# Fitting a nanobody to the Vsr endonuclease

The surface this nanobody covers has an aromatic centre, where short helices display phenylalanine, tryptophan and tyrosine side chains. Nearby loops add a methionine, accessible backbone groups and several positive charges. The surface belongs to the very-short-patch repair endonuclease (Vsr) of Enterobacterales, an enzyme that nicks DNA at G-T mismatches.

Target sequence: MRISQEKRSHIMRSIHSKNTKPEIIVDGILSNLDINYMAHCHSLYGKPDFLCEVYKAAIFVNGCFWHGHQCHMFRTPDSTNKYWVSKLQKNSERDIRVVSILNNLCYKVIVVWECALIGKRKLDPLVLQDCLEEWLLAGNGNCEIDSKGLKAMVSSI

Starting nanobody: ELQLVESGGGLVQAGGSLTVSCAASGRTSDIYYMGWSRQAPGKERELVAVILWDGSTDYADTVKGRFTISRDNAKNTLYLQMNSLKPEDTAMYYCAARPFDDDGILYWGQGTQVTVSG

Modelled complex:
Amino acid sequence: MRISQEKRSHIMRSIHSKNTKPEIIVDGILSNLDINYMAHCHSLYGKPDFLCEVYKAAIFVNGCFWHGHQCHMFRTPDSTNKYWVSKLQKNSERDIRVVSILNNLCYKVIVVWECALIGKRKLDPLVLQDCLEEWLLAGNGNCEIDSKGLKAMVSSI
Amino acid sequence: ELQLVESGGGLVQAGGSLTVSCAASGRTSDIYYMGWSRQAPGKERELVAVILWDGSTDYADTVKGRFTISRDNAKNTLYLQMNSLKPEDTAMYYCAARPFDDDGILYWGQGTQVTVSG
């Protein structure tokens, strides 16, 4: 056991609490996989929320609003909201650039969307764990996890 | 069903302050984000401030530093504190809310008028 039973119990209680932050949910899932990982990797381009160096895997936990993820929780405002449309477009372009650069550094990338982690249509935690484990162990490409599960990342603009 | 009712609008002198409020009723526990939009005569509606379920906020450039959005979850009330008001802030101010699971439905209030003179 890489983490004490008491520490694991505390993490699981935090995950089940109301208003648990998305990053804490993913942290709990990764700790259940009994793997070495780093949280808040500031030294790697794009500053992924988690890094699993053994698998060359960078993990981002993205808010659907802030990153413009089109889902049941968020839709981009219409073109008449110029400031917000431009802001979300710049964020999307930055996200794509980060993935490309990390791929050039031989990292595979996964984005776990907020809609998979909170709300009524969130994934079952065991399903989420299975998705992350499948990608970490067997995935060779970039992926996303949203409320509908694991899928290959749409790489082209 | 989610209902939103704004209040607190009025006439204020340039440089002054005003707080507008939005009382939410109905499905208030399932809100992903809330925001304030405004529409001046002859102009398009613009989103000026948002607050997400986790308390994070952002503002349009035209109001950043002067306006503060906040939410009181116990009272199910959204606030917009407006400081250093300018005549160009004159508009009908609308409260909006988006539930987690309504597939793009955005709920709106009827609006409250803010008029900045001088």

Residues are numbered sequentially along each chain, with no antibody numbering scheme. At the start, the nanobody's first two binding loops, CDR1 and CDR2, gather around the target's Phe65, Trp66 and Glu114. CDR3 reaches the target's Met73 and the stretch from Ile118 to Arg121, while the framework rests against its Tyr83 and Trp84.

All structures and outcomes here are computed predictions, and real binding may differ. Each design is made from the best design so far and compared with it.

## p.Arg98Lys

Arg98, in CDR3, only grazes the target's Met73, Phe74 and Arg75. With lysine in its place, the design ranks better, and the mutation is carried forward.

Lys98 lies against Met73 and forms hydrogen bonds to the target backbone at His72 and Met73. Both side chains are positive, so the gain probably comes from geometry: lysine's compact tip may reach backbone carbonyls that arginine's broad, flat end fits poorly.

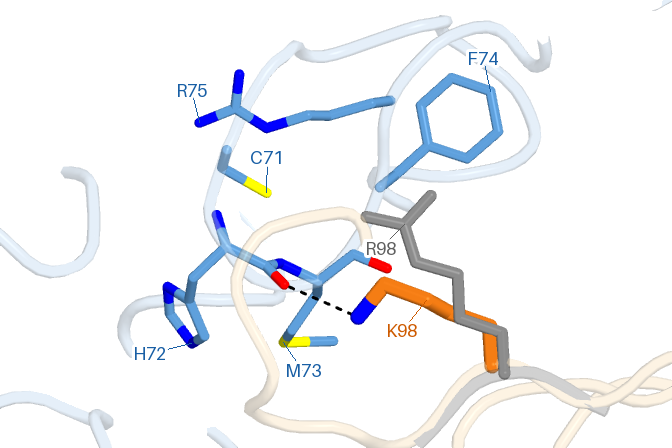
The p.Arg98Lys site, with the old side chain in gray, the new one in orange and target residues Cys71 to Arg75 in blue. Each close-up shows one of several predicted models, with close polar atoms joined by dashes; some don't hold up in repeat predictions, and the text doesn't count them.

## p.Asp103Ile

Further along CDR3, Asp103 forms a salt bridge with the target's Arg121. Replacing it with isoleucine sharply reduces predicted binding, so aspartate stays.

The nanobody can no longer be placed reliably on the target, which leaves no new contacts to read. A likely cause is that a hydrocarbon side chain offers Arg121 neither a countercharge nor a hydrogen bond.

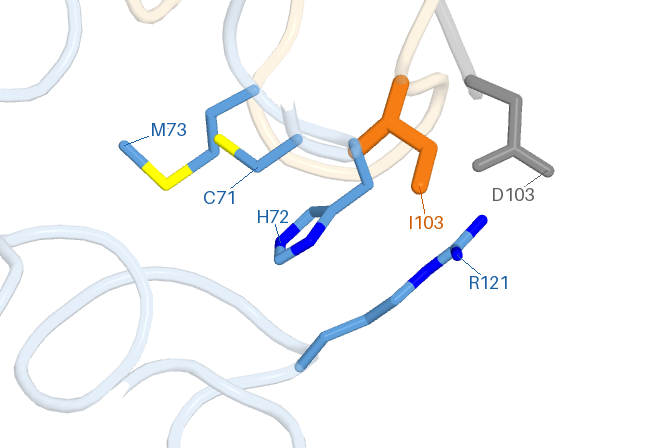
The p.Asp103Ile variant overlaid on the earlier pose, near target residues His72, Met73 and Arg121.

## p.Asp58Asn

Asp58, in CDR2, rests on the target's Trp66 and pairs with the charge of its Lys87. Asparagine has nearly the same shape but is neutral. This design ranks worse and is set aside.

Asn58 touches Trp66, Trp84 and Lys87 on the target and hydrogen-bonds to Tyr83, but the salt bridge is gone. The charge pair appears to be worth more than the neutral contacts that replace it.

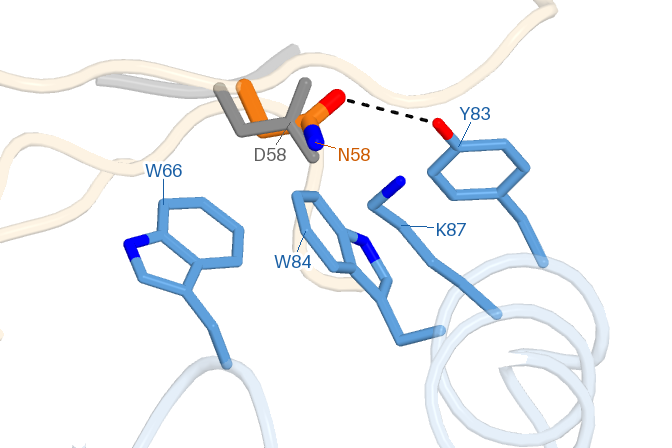
The p.Asp58Asn site among target residues Trp66, Tyr83, Trp84 and Lys87.

## p.Val50Leu and p.Phe100Leu

Two binder residues become leucine: Val50 in CDR2, which contacts the target's Phe65, and Phe100 in CDR3, which covers its Met73, Ile118 and Gly119. Predicted affinity decreases steeply, and neither mutation is kept.

Leu50 reaches Trp66 as well as Phe65, while Leu100 holds Met73 and Ile118 but loses Gly119. The binder's Asp101 also comes against the target's Lys120. Crowding at position 50 or loss of the broad ring at 100 could be responsible, and this design cannot separate them.

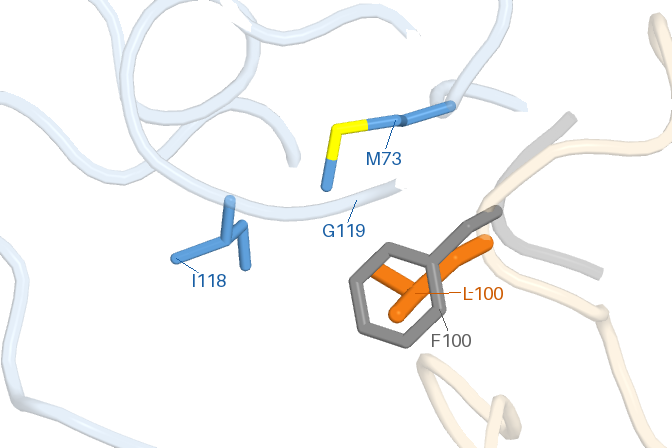
The p.Phe100Leu site beside target residues Met73, Ile118 and Gly119.

## p.Val50Phe and p.Lys98Phe

Here phenylalanine replaces both Val50, next to the target's Phe65, and Lys98, which bonds to the target backbone at His72 and Met73. The design ranks far worse and is dropped.

No trustworthy arrangement of the complex emerges. A phenyl ring cannot donate lysine's hydrogen bonds, and it may be too large for position 50, so either mutation could contribute.

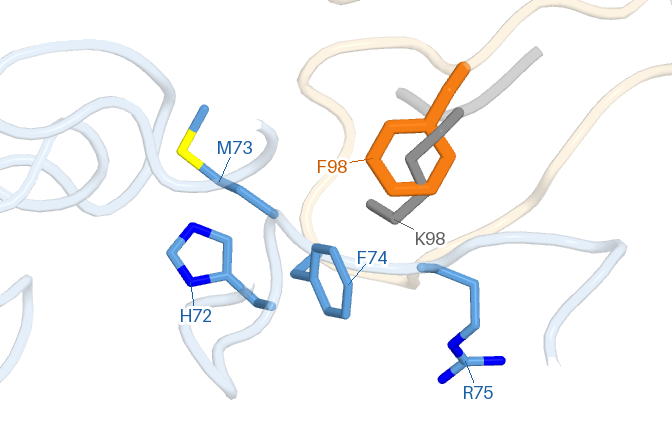
The p.Lys98Phe site with target residues His72 to Arg75.

## p.Leu52Phe

Leu52, in CDR2, sits against the target's Phe65 and Trp66. Changing it to phenylalanine is predicted to weaken binding greatly, and leucine is retained.

The nanobody's position becomes uncertain. Aromatic rings often pack well together, but they need room and a suitable angle, which this spot may not provide.

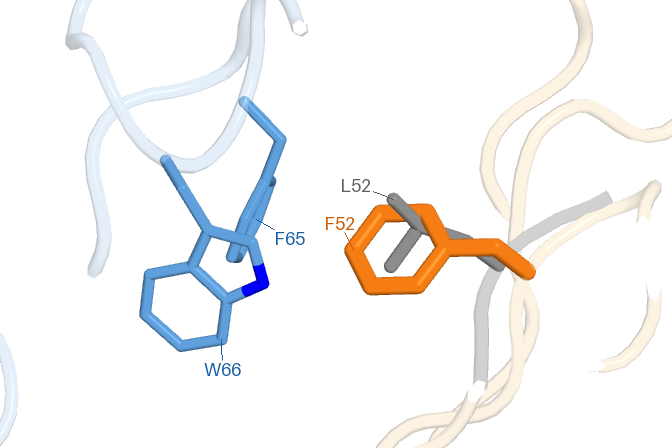
The p.Leu52Phe site next to target residues Phe65 and Trp66.

## p.Asp103Tyr

Tyrosine takes the place of Asp103, the CDR3 partner of the target's Arg121. The result ranks far below the best design so far and is not kept.

The prediction settles on no dependable binding mode. Tyrosine can form hydrogen bonds, but a neutral hydroxyl on a long ring is probably a poor substitute for a short, charged carboxylate.

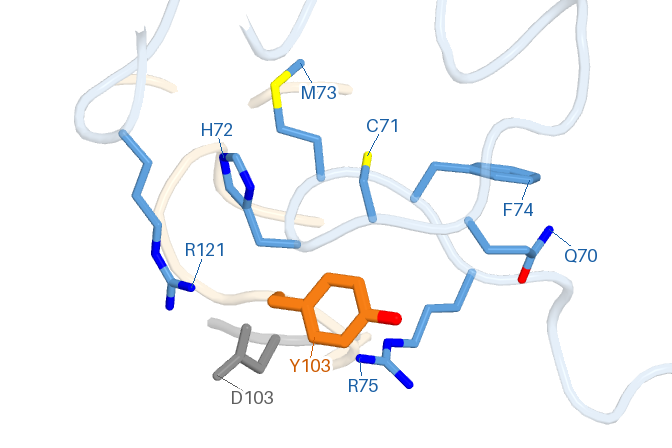
The p.Asp103Tyr variant laid onto the earlier pose, with target residues Gln70 to Arg75 and Arg121.

## p.Leu52Phe and p.Asp103Thr

This design puts phenylalanine at Leu52, which touches the target's Phe65 and Trp66, and threonine at Asp103, which pairs with its Arg121. Predicted binding is much reduced, and both mutations are discarded.

The complex is too uncertain to inspect. Threonine removes the negative charge, but p.Leu52Phe is very damaging by itself, so little can be concluded about threonine alone.

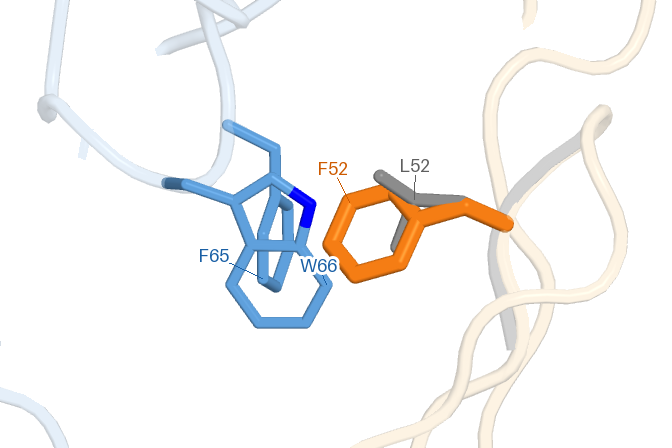
The p.Leu52Phe site of the double variant, overlaid on the earlier pose beside target residues Phe65 and Trp66.

## p.Tyr33Ala and p.Trp53Ile

Tyr33 in CDR1 leans on the target's Phe65. Trp53 in CDR2 contacts its Pro22 and Ile118 and hydrogen-bonds to Glu114. With these changed to alanine and isoleucine respectively, the design ranks far worse, so both rings stay.

The nanobody has no clear placement. The mutations together remove considerable aromatic surface and the side-chain donor for Glu114, which plausibly explains the loss, though their separate shares are unknown.

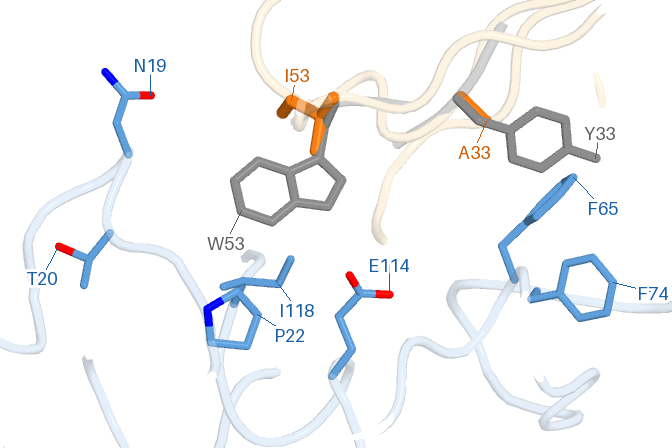
The p.Tyr33Ala and p.Trp53Ile sites on the earlier pose, with target residues including Pro22, Phe65, Glu114 and Ile118.

## p.Asp103Trp

Asp103, salt-bridged to the target's Arg121, now becomes tryptophan. Predicted affinity decreases greatly, and the mutation is left behind.

Any new contacts are too uncertain to describe. An indole ring can stack against arginine, yet it fails here as isoleucine and tyrosine do. All are neutral and larger than aspartate, suggesting that charge, small size or both matter.

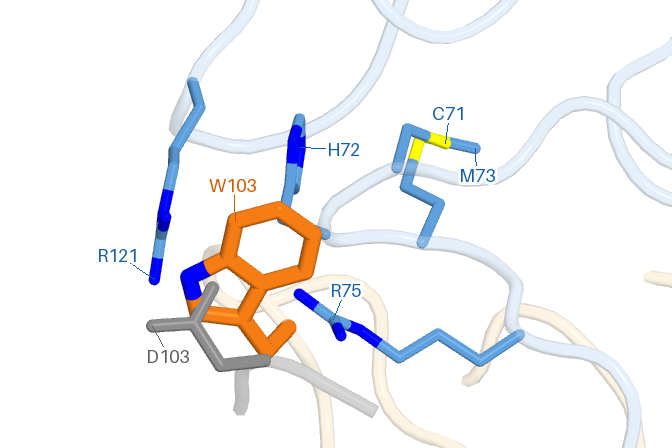
The p.Asp103Trp variant superimposed on the earlier pose, near target residues His72, Met73, Arg75 and Arg121.

## p.Leu52Ala

Alanine trims Leu52, which spans the target's Phe65 and Trp66, to a methyl group. The modelled interface deteriorates markedly, and the change is rejected.

Ala52 still touches Trp66 but no longer reaches Phe65. Elsewhere, the binder's Ser56 gains a hydrogen bond to Trp66 and its Asp101 meets the target's Lys120. These apparently cannot make up for the lost hydrophobic packing.

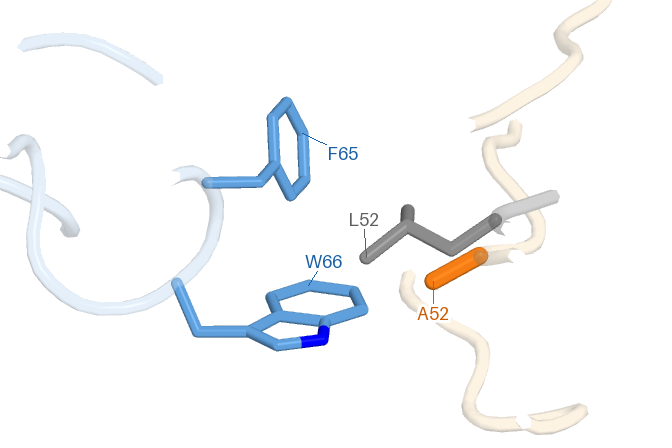
The p.Leu52Ala site with target residues Phe65 and Trp66.

## p.Pro99Val

Pro99, in CDR3, makes no lasting contact with the target. A valine here ranks worse, so proline remains.

Val99 makes no consistent contact either, but other binder residues shift: Ser56 hydrogen-bonds to the target's Trp66, Asp101 touches its Lys120, and Arg27 brings a positive charge close to that same lysine. Proline may help hold the loop's shape, and the charge repulsion could add to the cost.

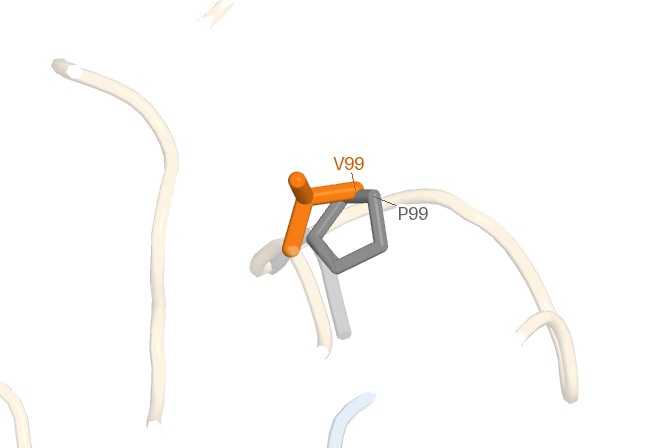
The p.Pro99Val site, with no target residue close enough to be drawn.

## p.Ser56Arg

Ser56, in CDR2, just brushes the target's Trp66. Substituting arginine is predicted to strengthen binding, and this becomes the best design so far, with Lys98 already in place.

Arg56 lies against Trp66. Its long side chain can cover more of the ring than serine can, and its positive end may add a cation–π interaction, the attraction between a positive charge and an aromatic face.

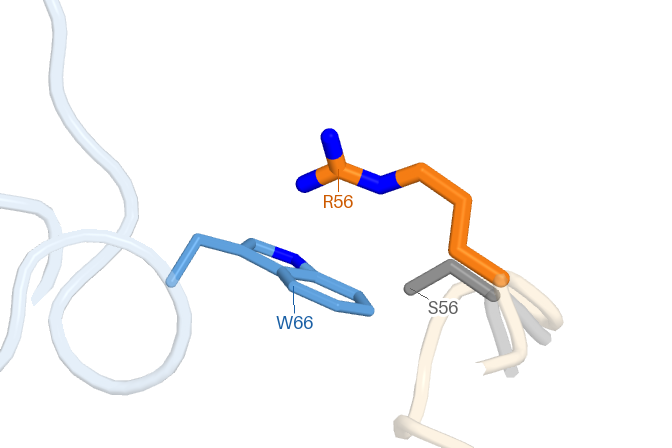
The p.Ser56Arg site beside target residue Trp66.

## p.Thr28Ile and p.Leu52Val

Thr28 in CDR1, which has no stable target contact, becomes isoleucine. Leu52, on the target's Phe65 and Trp66, becomes valine. The modelled interface improves, and both mutations are carried forward.

Ile28 also lacks a stable contact, Val52 keeps both aromatic partners, and the binder's Asp101 settles against the target's Lys120. Valine may fit more comfortably than leucine while still reaching Phe65, which alanine misses. An indirect effect of Ile28 is also possible, so neither mutation can take the credit alone.

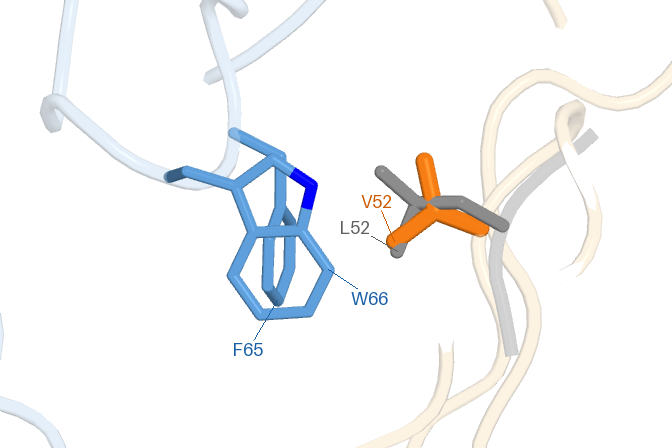
The p.Leu52Val site against target residues Phe65 and Trp66.

## p.Tyr33Asn

In the best design so far, Tyr33 of CDR1 contacts the target's Phe74 as well as Phe65. Exchanging it for asparagine reduces predicted binding severely, and tyrosine is kept.

The prediction gives no reliable complex. A small polar amide probably cannot replace a ring that lies against two phenylalanines. Because this mutation is made alone, it points to a role for Tyr33 in its own right.

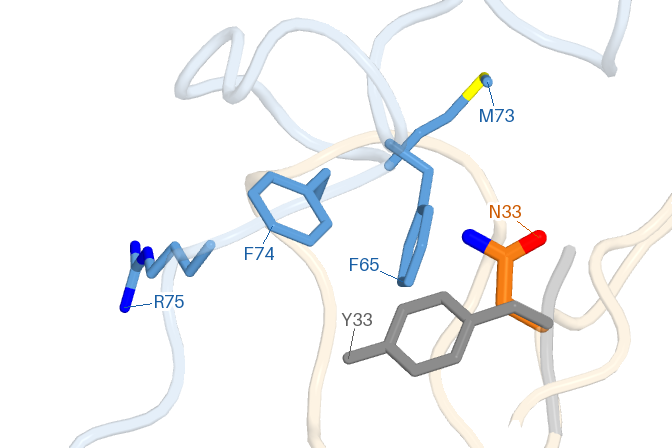
The p.Tyr33Asn variant overlaid on the earlier pose, with target residues Phe65, Met73, Phe74 and Arg75.

## p.Val52Phe

Val52, nestled against the target's Phe65 and Trp66, is enlarged to phenylalanine. The design ranks far worse, and valine stays.

Phe52 touches both rings, but its binder neighbours lose contacts: Tyr33 leaves the target's Phe74, and Val50 leaves Phe65. The bulky ring seems to wedge the surrounding surfaces apart, which would also fit the result for p.Leu52Phe.

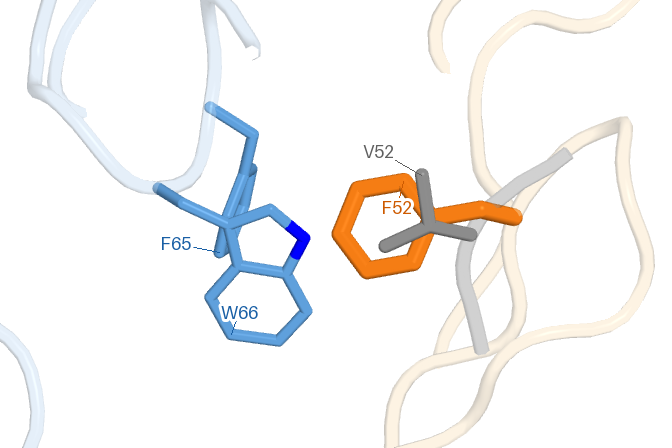
The p.Val52Phe site with target residues Phe65 and Trp66.

## The resulting nanobody

The best design overall carries p.Thr28Ile, p.Leu52Val, p.Ser56Arg and p.Arg98Lys. It ranks far better than the starting nanobody, and its interface is predicted with confidence.

Final sequence: ELQLVESGGGLVQAGGSLTVSCAASGRISDIYYMGWSRQAPGKERELVAVIVWDGRTDYADTVKGRFTISRDNAKNTLYLQMNSLKPEDTAMYYCAAKPFDDDGILYWGQGTQVTVSG

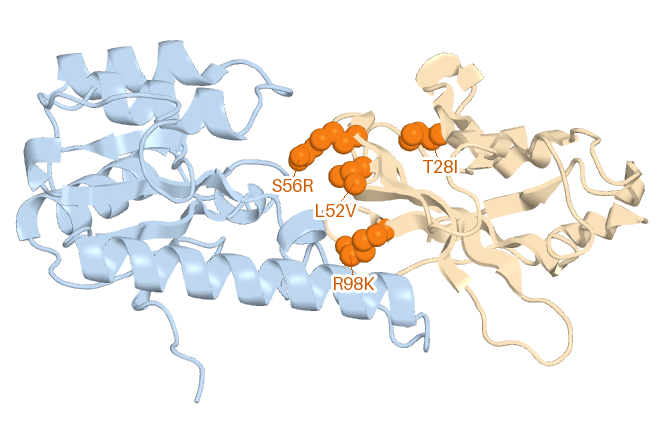
The whole final complex, with the target in pale blue, the binder in pale orange and the side chains that differ from the start as orange spheres.

## What this target wants from a binder

Around the target's Phe65 and Trp66, the predictions favor closely fitted packing: an aromatic Tyr33, a medium-sized branched side chain at binder position 52, and the long Arg56 on Trp66. Valine or leucine suits position 52, whereas alanine appears too small and phenylalanine too large.

At the target's positive charges, they favor short acidic partners, with Asp58 facing Lys87 and Asp103 facing Arg121. For the target backbone at His72, they prefer lysine to arginine at binder position 98, with proline kept at 99.

The binder's Val50, Trp53 and Phe100 also carry the modelled interface and look worth preserving, though they are changed only in double mutants. Its Tyr32, on the target's Phe65 and Glu114, and the framework contacts with Tyr83 and Trp84 persist but are untested.

The predictions argue against neutralizing the salt bridges, stripping aromatic rings from the interface or adding bulk at position 52. They favor side chains that match the local charge and fit without displacing their neighbours.